# Replacements in a minibinder against an EthD domain-containing protein

The target is an EthD domain-containing protein from leotiomyceta, possibly a single domain of it: MTYTAIVMYPNEADIKFDESYYIKTHMPLAESIWKSHGLIGWRVNKFPTALNGSPSQYLIMATLEWESQESLQAAMQSPGTAKVFADVPNFTNSRLFNACYQ

The starting design is a minibinder of 94 residues: SSPEEDKETMLDALAYIIYVYKLKIKLEPSDDYKKILKDSKKAKKYAESGNPKLKKLIKKVLKMIKKAAKKSSDSNIQFALYFAKMILNILKKQ

Modelled complex:
């Protein structure tokens, strides 16, 4: 049974987020490091407005599909993962939120 | 992994730890977070220069990060804890 991880970036005041870098550089970097640890694939979604027309609470999210929960856990402990997380300041000044489900 | 790869891993881990605690201080100032940030920046300089005092400093930083992680469910702080442990493991095998 596959395991889904979601990473969301909040739409906070003074947020900077380089969407092009995220999609074209950051996520491919993460894929190159995590594919050997059971990453199946990823996708990115943007949230320009909420249904009521106001700004969305989140700007953008990535959905990552893993072969298993154990695959994700092993990937997070891999030395290569430090490089993925160290890249975050290259595209945003914000924190990330995450959730996992099957 | 080579010594060069290990150094890069430690620098990457420290870069993320520094990033997390800069954000936490901005959101909720804390003397504990400021001490973590100060010593993490010093640790990054030690790692860059190959300073032999790095291992002792990382042990100090890890103790402080463990305390912060007990008080917070923030995923960024929890990942910073994982990376601090990763650095110490690298240094122990040297």
């Amino acid at each position: 049974m596959t395991y889904t991880a979601i990473v969301m970036y909040p739409n906070e005041a003074d947020i900077k987020f380089d969407e092009s870098y995220y999609i074209k550089t950051h996520m491919p970097l993460a894929e190159s490091i995590w594919k050997s640890h059971g990453l199946i694939g990823w996708r990115v979604n943007k949230f320009p407005t909420a249904l009521n027309g106001s700004p969305s609470q989140y700007l953008i999210m990535a959905t990552l599909e893993w072969e298993s929960q154990e695959s994700l856990q092993a990937a997070m402990q891999s030395p290569g993962t430090a490089k993925v997380f160290a890249d975050v300041p290259n595209f945003t000044n914000s924190r990330l939120f995450n959730a996992c489900y099957q | 992994s080579s010594p060069e790869e290990d150094k890069e891993t430690m620098l990457d881990a420290l870069a993320y730890i520094i990033y997390v605690y800069k954000l936490k201080i901005k959101l909720e100032p804390s003397d504990d977070y400021k001490k973590i940030l100060k010593d993490s920046k010093k640790a990054k300089k030690y790692a860059e220069s190959g300073n032999p005092k790095l291992k002792k400093l990382i042990k100090k930083v890890l103790k402080m990060i463990k305390k912060a992680a007990k008080k917070s469910s923030d995923s960024n702080i929890q990942f910073a804890l994982y990376f601090a442990k990763m650095i110490l493991n690298i240094l122990k095998k040297q």

The site on the target combines a helical region, including P79, A82, K83, F85, A86 and P89, with a loop from T92 to L96 and the strand residue N98. The binder meets it with helices 1 and 4. All structures and binding effects described here are computed, not measured.

Each variant is compared with the template, meaning the best design so far. The starting design is the first template.

## A to R at position 13

Q: What would you expect from replacing A with R at binder position 13?

A: Expect much weaker binding. In the template, A13 on helix 1 only grazes target A82. With arginine, the binder has no reliable predicted placement on the target. A long, charged side chain may be hard to fit so near the target helix. Alanine stays.

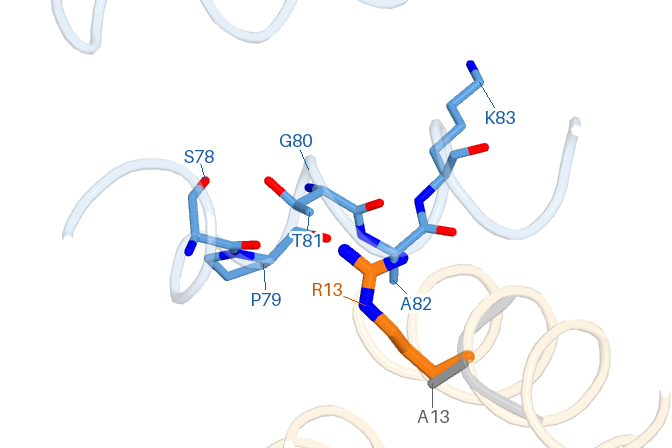
A to R at position 13, laid onto the template's pose, with the old side chain gray, the new one orange and target residues, including P79, A82 and K83, blue. Here and below, any dashes link polar atoms that lie close in one sampled model; a bond that most other predictions lack is treated as absent in the text.

## N to I at position 76

Q: With N to I at position 76, does the binder become less sticky toward the target?

A: Yes, it is predicted to be far less sticky. Binder N76, on helix 4, rests against target R95 and hydrogen bonds to the backbone of target L96. An isoleucine side chain cannot make that bond, which may be why no convincing complex emerges. The template keeps asparagine.

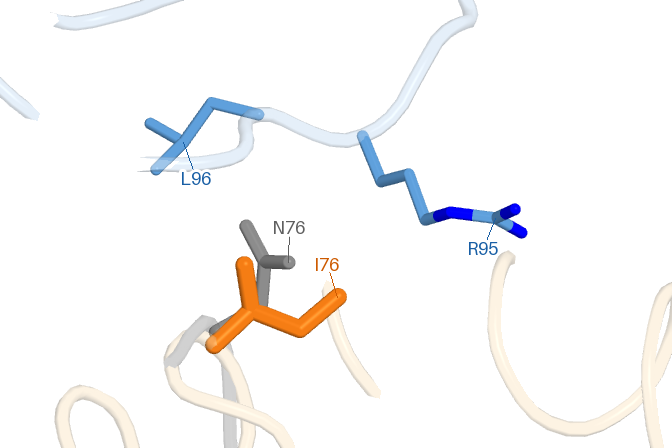
N to I at position 76, laid onto the template's pose beside target R95 and L96.

## Y to N at position 19

Q: Is the variant with Y to N at position 19 predicted to be the better binder?

A: No, it is predicted to be far worse. Binder Y19 reaches from helix 1 to lie against target V88 and P89 and hydrogen bond to the backbone of target S94. Asparagine is polar but probably too short to do both jobs. The variant's placement is uncertain, and tyrosine stays.

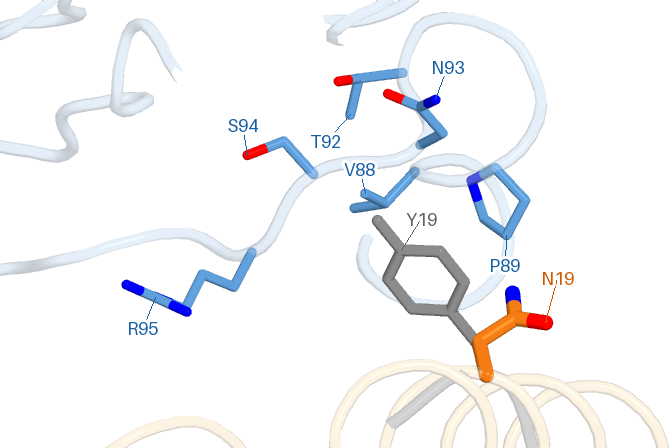
Y to N at position 19, overlaid on the template's pose near target V88, P89 and S94.

## Y to F at position 16

Q: What's the binding outcome of Y to F at position 16?

A: A large predicted reduction. Binder Y16, on helix 1, sits against target F85. Phenylalanine keeps the aromatic ring and drops only the hydroxyl, yet the modelled complex becomes unreliable. The template shows no hydrogen bond from that hydroxyl to the target, so the contacts do not explain the result. Y16 is retained.

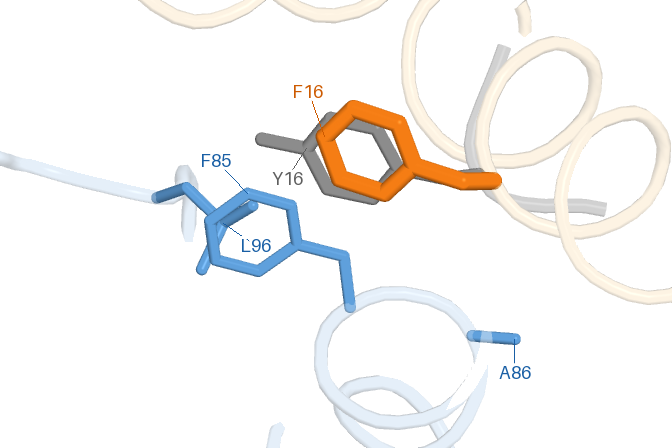
Y to F at position 16, with target F85, A86 and L96.

## M to R at position 86

Q: What would you expect if M to R at position 86 were applied to the binder?

A: Expect binding to weaken greatly. Binder M86, on helix 4, lays a flexible, nonpolar side chain against target P79. Arginine brings a charge that the proline ring cannot complement, a plausible cost, though the variant gives no dependable structure to check. Methionine stays.

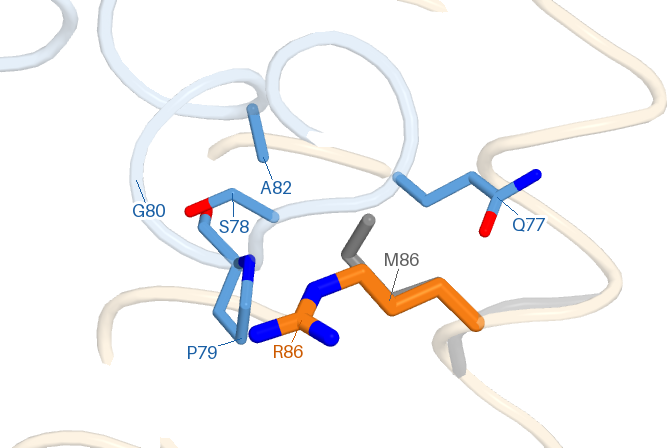
M to R at position 86, laid onto the template's pose near target Q77, P79 and A82.

## F to Y at position 83

Q: Does F to Y at position 83 make the binder less sticky?

A: Yes, much less sticky in the prediction. Binder F83, on helix 4, nestles among target T81, A82 and F85. An added hydroxyl might crowd these residues or be buried without a hydrogen-bond partner. How the variant would sit is unresolved, and the template keeps phenylalanine.

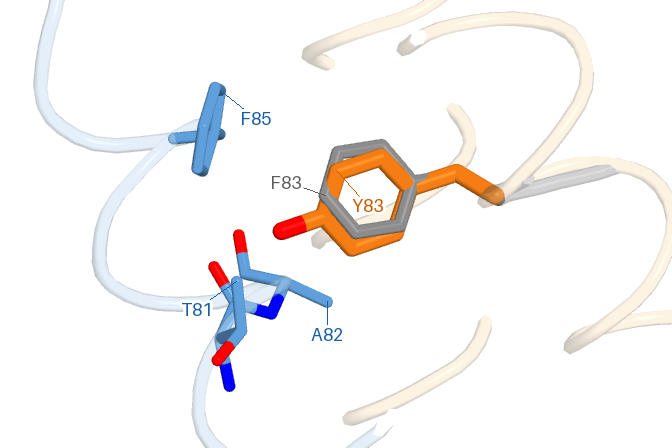
F to Y at position 83, overlaid on the template's pose with target T81, A82 and F85.

## A to M at position 15

Q: Is A to M at position 15 predicted to give the better binder?

A: No, a far worse one is predicted. Binder A15, on helix 1, makes only glancing contact with target A86. Methionine offers more nonpolar surface, but the variant has no trustworthy binding arrangement. There may be too little room for a long side chain here. Alanine remains.

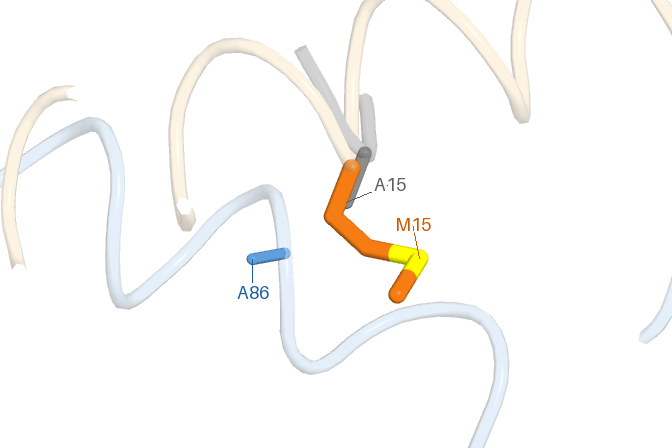
A to M at position 15, beside target A86.

## A to M at position 13

Q: What happens to binding with A to M at position 13?

A: It is predicted to fall sharply. Binder A13 just brushes target A82, and with methionine the complex is again uncertain. Since uncharged methionine fares poorly as arginine does, bulk is a likelier shared cause than charge. The template is unchanged.

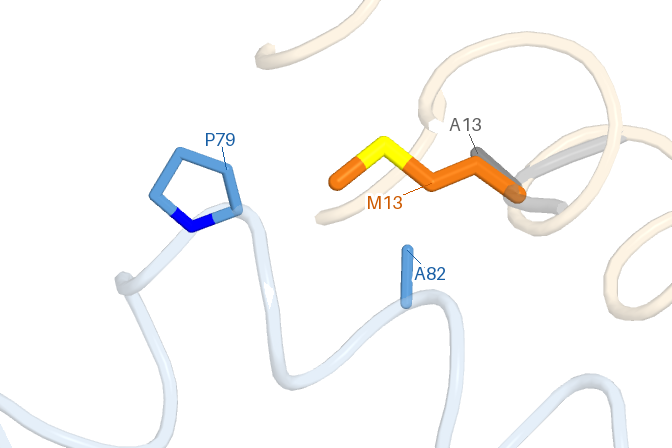
A to M at position 13, laid onto the template's pose near target P79 and A82.

## Y to Q at position 16

Q: What would you expect from Y to Q at position 16?

A: Expect far weaker binding. Glutamine puts a flexible amide where the ring of binder Y16 meets target F85, and no clear placement results. Together with the phenylalanine variant, this suggests that neither a ring alone nor a polar tip alone stands in for tyrosine, which stays.

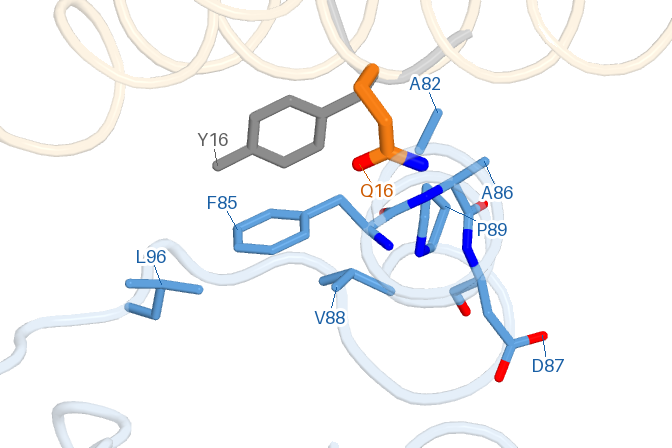
Y to Q at position 16, overlaid on the template's pose near target F85, A86 and L96.

## T to Y at position 9

Q: With T to Y at position 9, does the binder become less sticky?

A: Yes, its computed binding is much weaker. Binder T9, early in helix 1, rests on target P79. Aromatic rings often stack well on proline, but this variant cannot be placed with confidence. Tyrosine may be too large for the space that threonine occupies. T9 is kept.

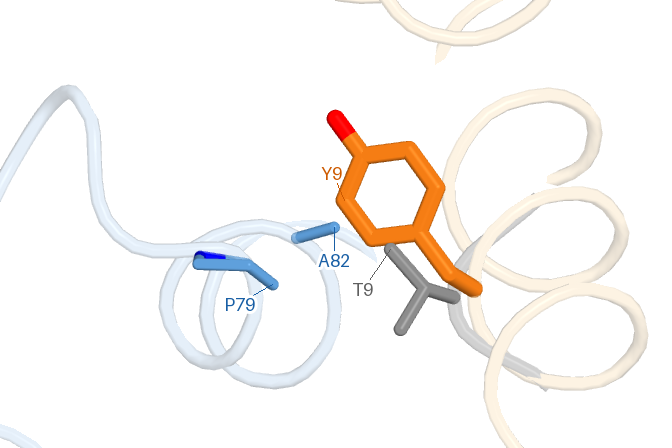
T to Y at position 9, with target P79 and A82.

## L to M at position 23

Q: Is the variant with L to M at position 23 predicted to bind better?

A: No, it is predicted to bind far worse. Binder L23, on helix 1, leans against target R95. Methionine is similarly sized and nonpolar, yet gives no reliable complex. Leucine's branched, less flexible shape may matter, but this contact hardly accounts for so large a drop. Leucine stays.

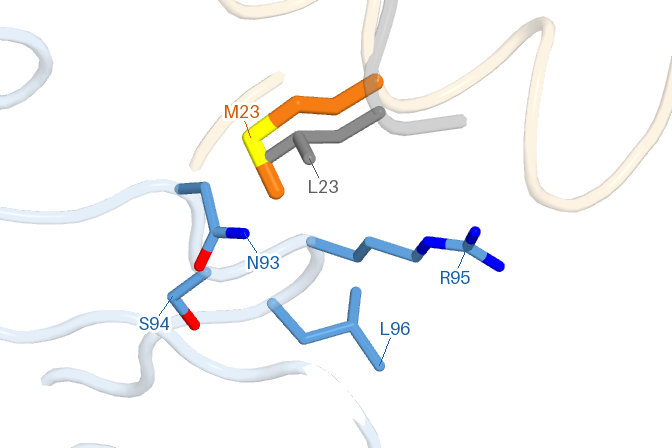
L to M at position 23, beside target N93, S94, R95 and L96.

## Y to Q at position 19

Q: What's the binding outcome of Y to Q at position 19?

A: A steep predicted reduction. Glutamine reaches farther than asparagine but still lacks the ring that binder Y19 sets against target V88 and P89. That ring probably also holds the hydroxyl in position for the backbone of target S94. The variant's pose is doubtful, and the template stands.

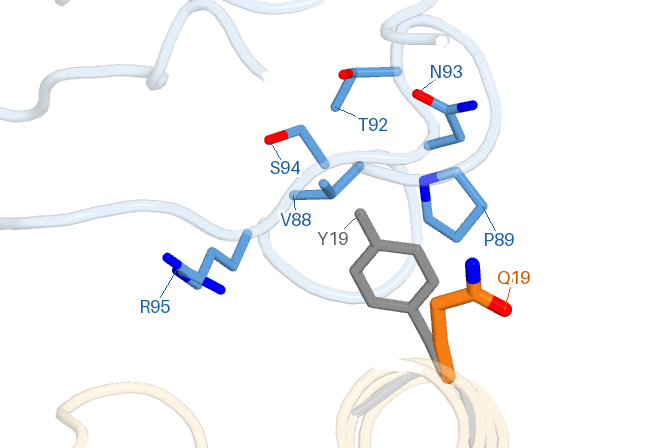
Y to Q at position 19, laid onto the template's pose near target V88, P89 and S94.

## D to A at position 12

Q: What would you expect if D to A at position 12 were applied to the binder?

A: Expect much stronger binding. Binder D12, on helix 1, lies against target A82, K83 and A86, and alanine keeps the contacts with A82 and K83. Elsewhere, binder Y82 now meets target M76 and Q77, while binder L23 loses touch with target R95.

Aspartate beside a lysine might look favorable, but the template shows no salt bridge there. A likely reading is that a charged group pressed against the target's alanines pays for shedding water, whereas a small methyl group fits and lets the binder settle. This variant becomes the template.

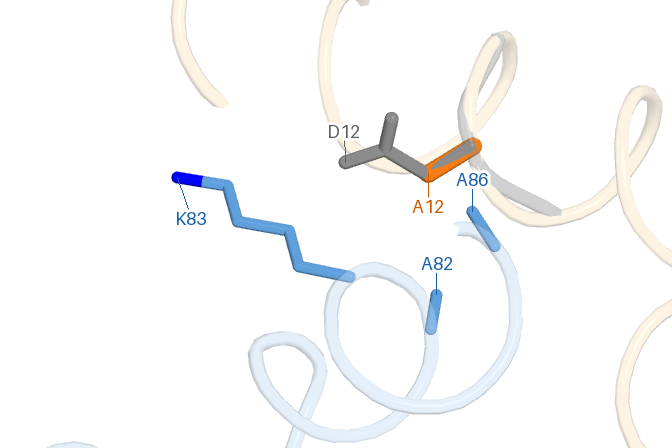
D to A at position 12, with target A82, K83 and A86.

## Y to M at position 82

Q: Does Y to M at position 82 make the binder less sticky?

A: No, it is predicted to become stickier. Binder Y82, on helix 4, touches target M76 and Q77, while the new methionine touches only M76. Binder M86 picks up target Q77, and binder L23 regains target R95. A flexible, nonpolar chain may fit the target's methionine better than a rigid ring does, allowing nearby residues to adjust. The template now carries both A12 and M82.

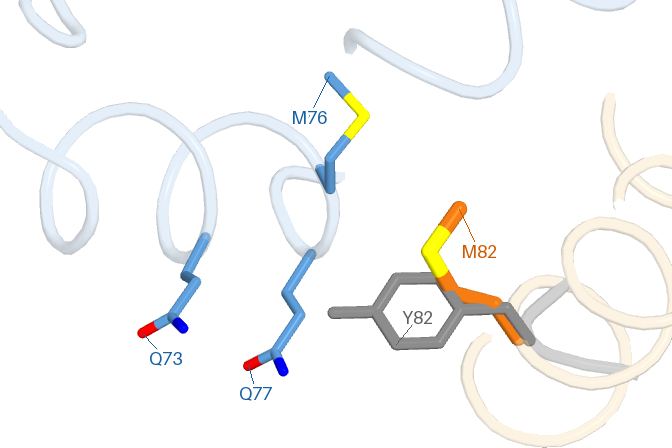
Y to M at position 82, with target Q73, M76 and Q77.

## Y to D at position 19

Q: Is the variant with Y to D at position 19 predicted to be the better binder?

A: No, it is predicted to be much worse. Aspartate still touches target P89 but loses target V88 and the hydrogen bond to S94. Binder L23, N76 and F79 also lose their packing against target S94, R95 and L96, respectively. The short, charged side chain seems to loosen the hold along the loop. Y19 stays.

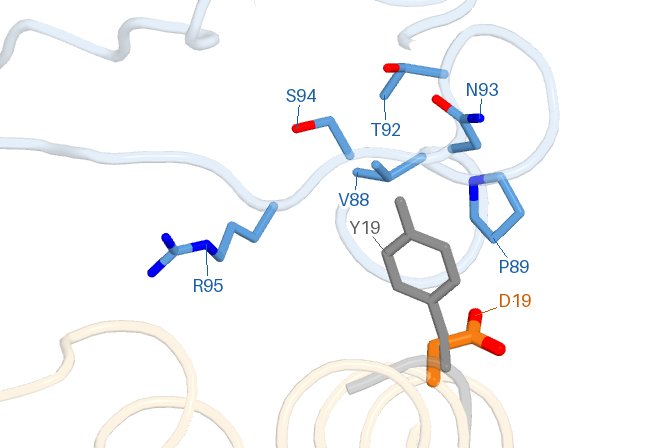
Y to D at position 19, near target V88, P89, S94 and R95.

## Y to V at position 16

Q: What happens to binding with Y to V at position 16?

A: A large reduction is predicted. Valine keeps the contact with target F85 and adds target A86. However, binder L23 parts from target S94, and binder N76 loses both target R95 and its hydrogen bond to target L96. The smaller, branched residue may shift how the binder sits, gaining a local contact at the loop's expense. The template keeps tyrosine.

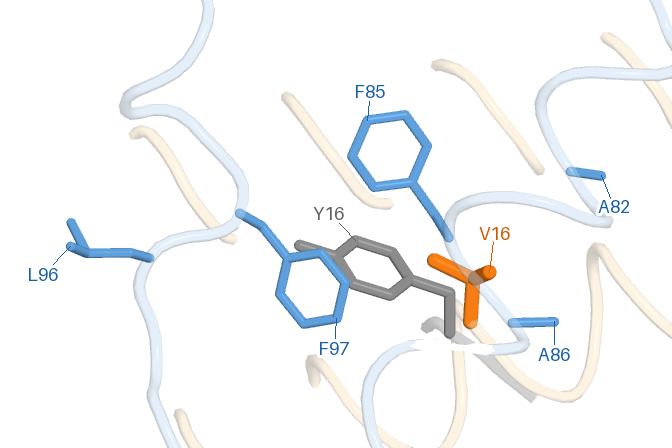
Y to V at position 16, near target F85, A86 and L96.

## Y to N at position 19, alongside A12 and M82

Q: What would you expect from Y to N at position 19 on the current template?

A: Expect much weaker binding, as on the starting design. This time the complex can be modelled. Asparagine touches target P89 but misses target V88 and the S94 backbone, and binder L23 loses target R95. The replacements at positions 12 and 82 apparently cannot make up for tyrosine's reach, so Y19 remains.

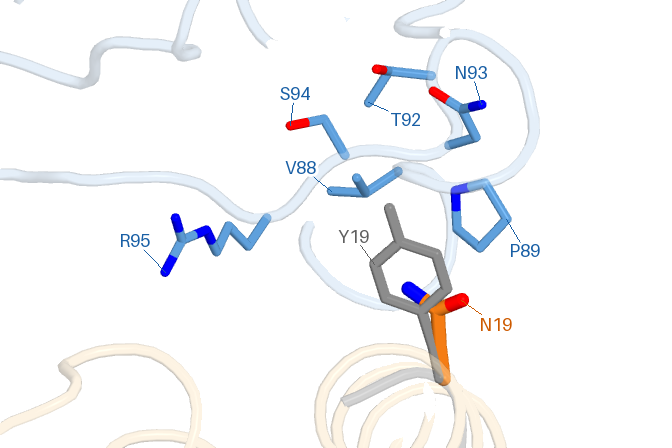
Y to N at position 19, with target V88, P89, S94 and R95.

## A to S at position 15

Q: With A to S at position 15, does the binder become less sticky?

A: No, it is predicted to be about equally sticky. Serine, like alanine, only skims target A86. Set beside the methionine variant, made on the earlier template, this suggests that small size matters more here than polarity. With no clear gain, the template keeps alanine.

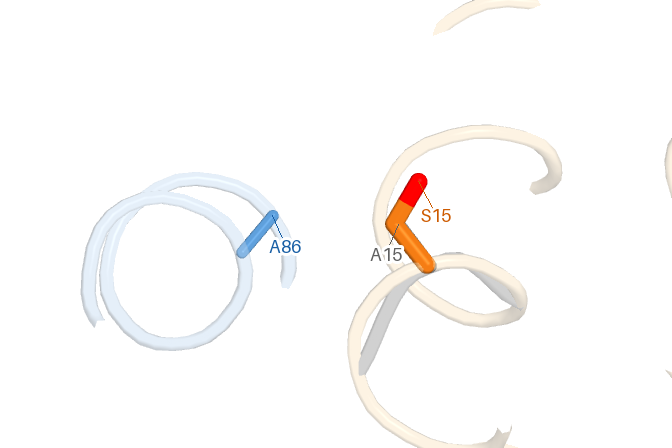
A to S at position 15, beside target A86.

## The design with D to A at position 12 and Y to M at position 82

The best design in the series carries these two replacements: SSPEEDKETMLAALAYIIYVYKLKIKLEPSDDYKKILKDSKKAKKYAESGNPKLKKLIKKVLKMIKKAAKKSSDSNIQFALMFAKMILNILKKQ

It is predicted to bind far better than the starting design, and its interface is modelled with confidence.

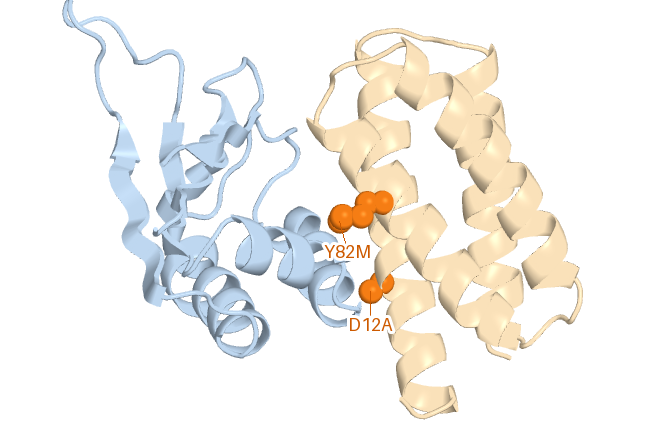
The whole final complex, with the target pale blue, the binder pale orange and the replaced binder side chains, A12 and M82, as orange spheres.

## What this target wants from a binder

Against the target's helical region, the predictions favor a largely nonpolar face. Binder Y16, F79 and F83 gather around target F85, binder T9 and M86 meet target P79, and methionine at binder position 82 suits target M76 better than tyrosine does. Small residues are favored at binder positions 12, 13 and 15: alanine at the first two, and alanine or serine at the last.

Along the target's loop, the predictions favor side chains that both pack and hydrogen bond to the backbone: binder Y19 for target S94, and binder N76 for target L96. Binder L23 adds packing on the loop, and binder S75 hydrogen bonds to target N98. The roles of binder S75 and F79 rest on modelled contacts alone, since neither is varied.

The predictions argue against aspartate at binder position 12, arginine at 86, bulky residues at 9, 13 and 15, shorter polar residues at 19, and isoleucine at 76. Even close substitutes deserve caution, since Y to F at position 16, F to Y at position 83 and L to M at position 23 each sharply reduce the starting design's predicted binding.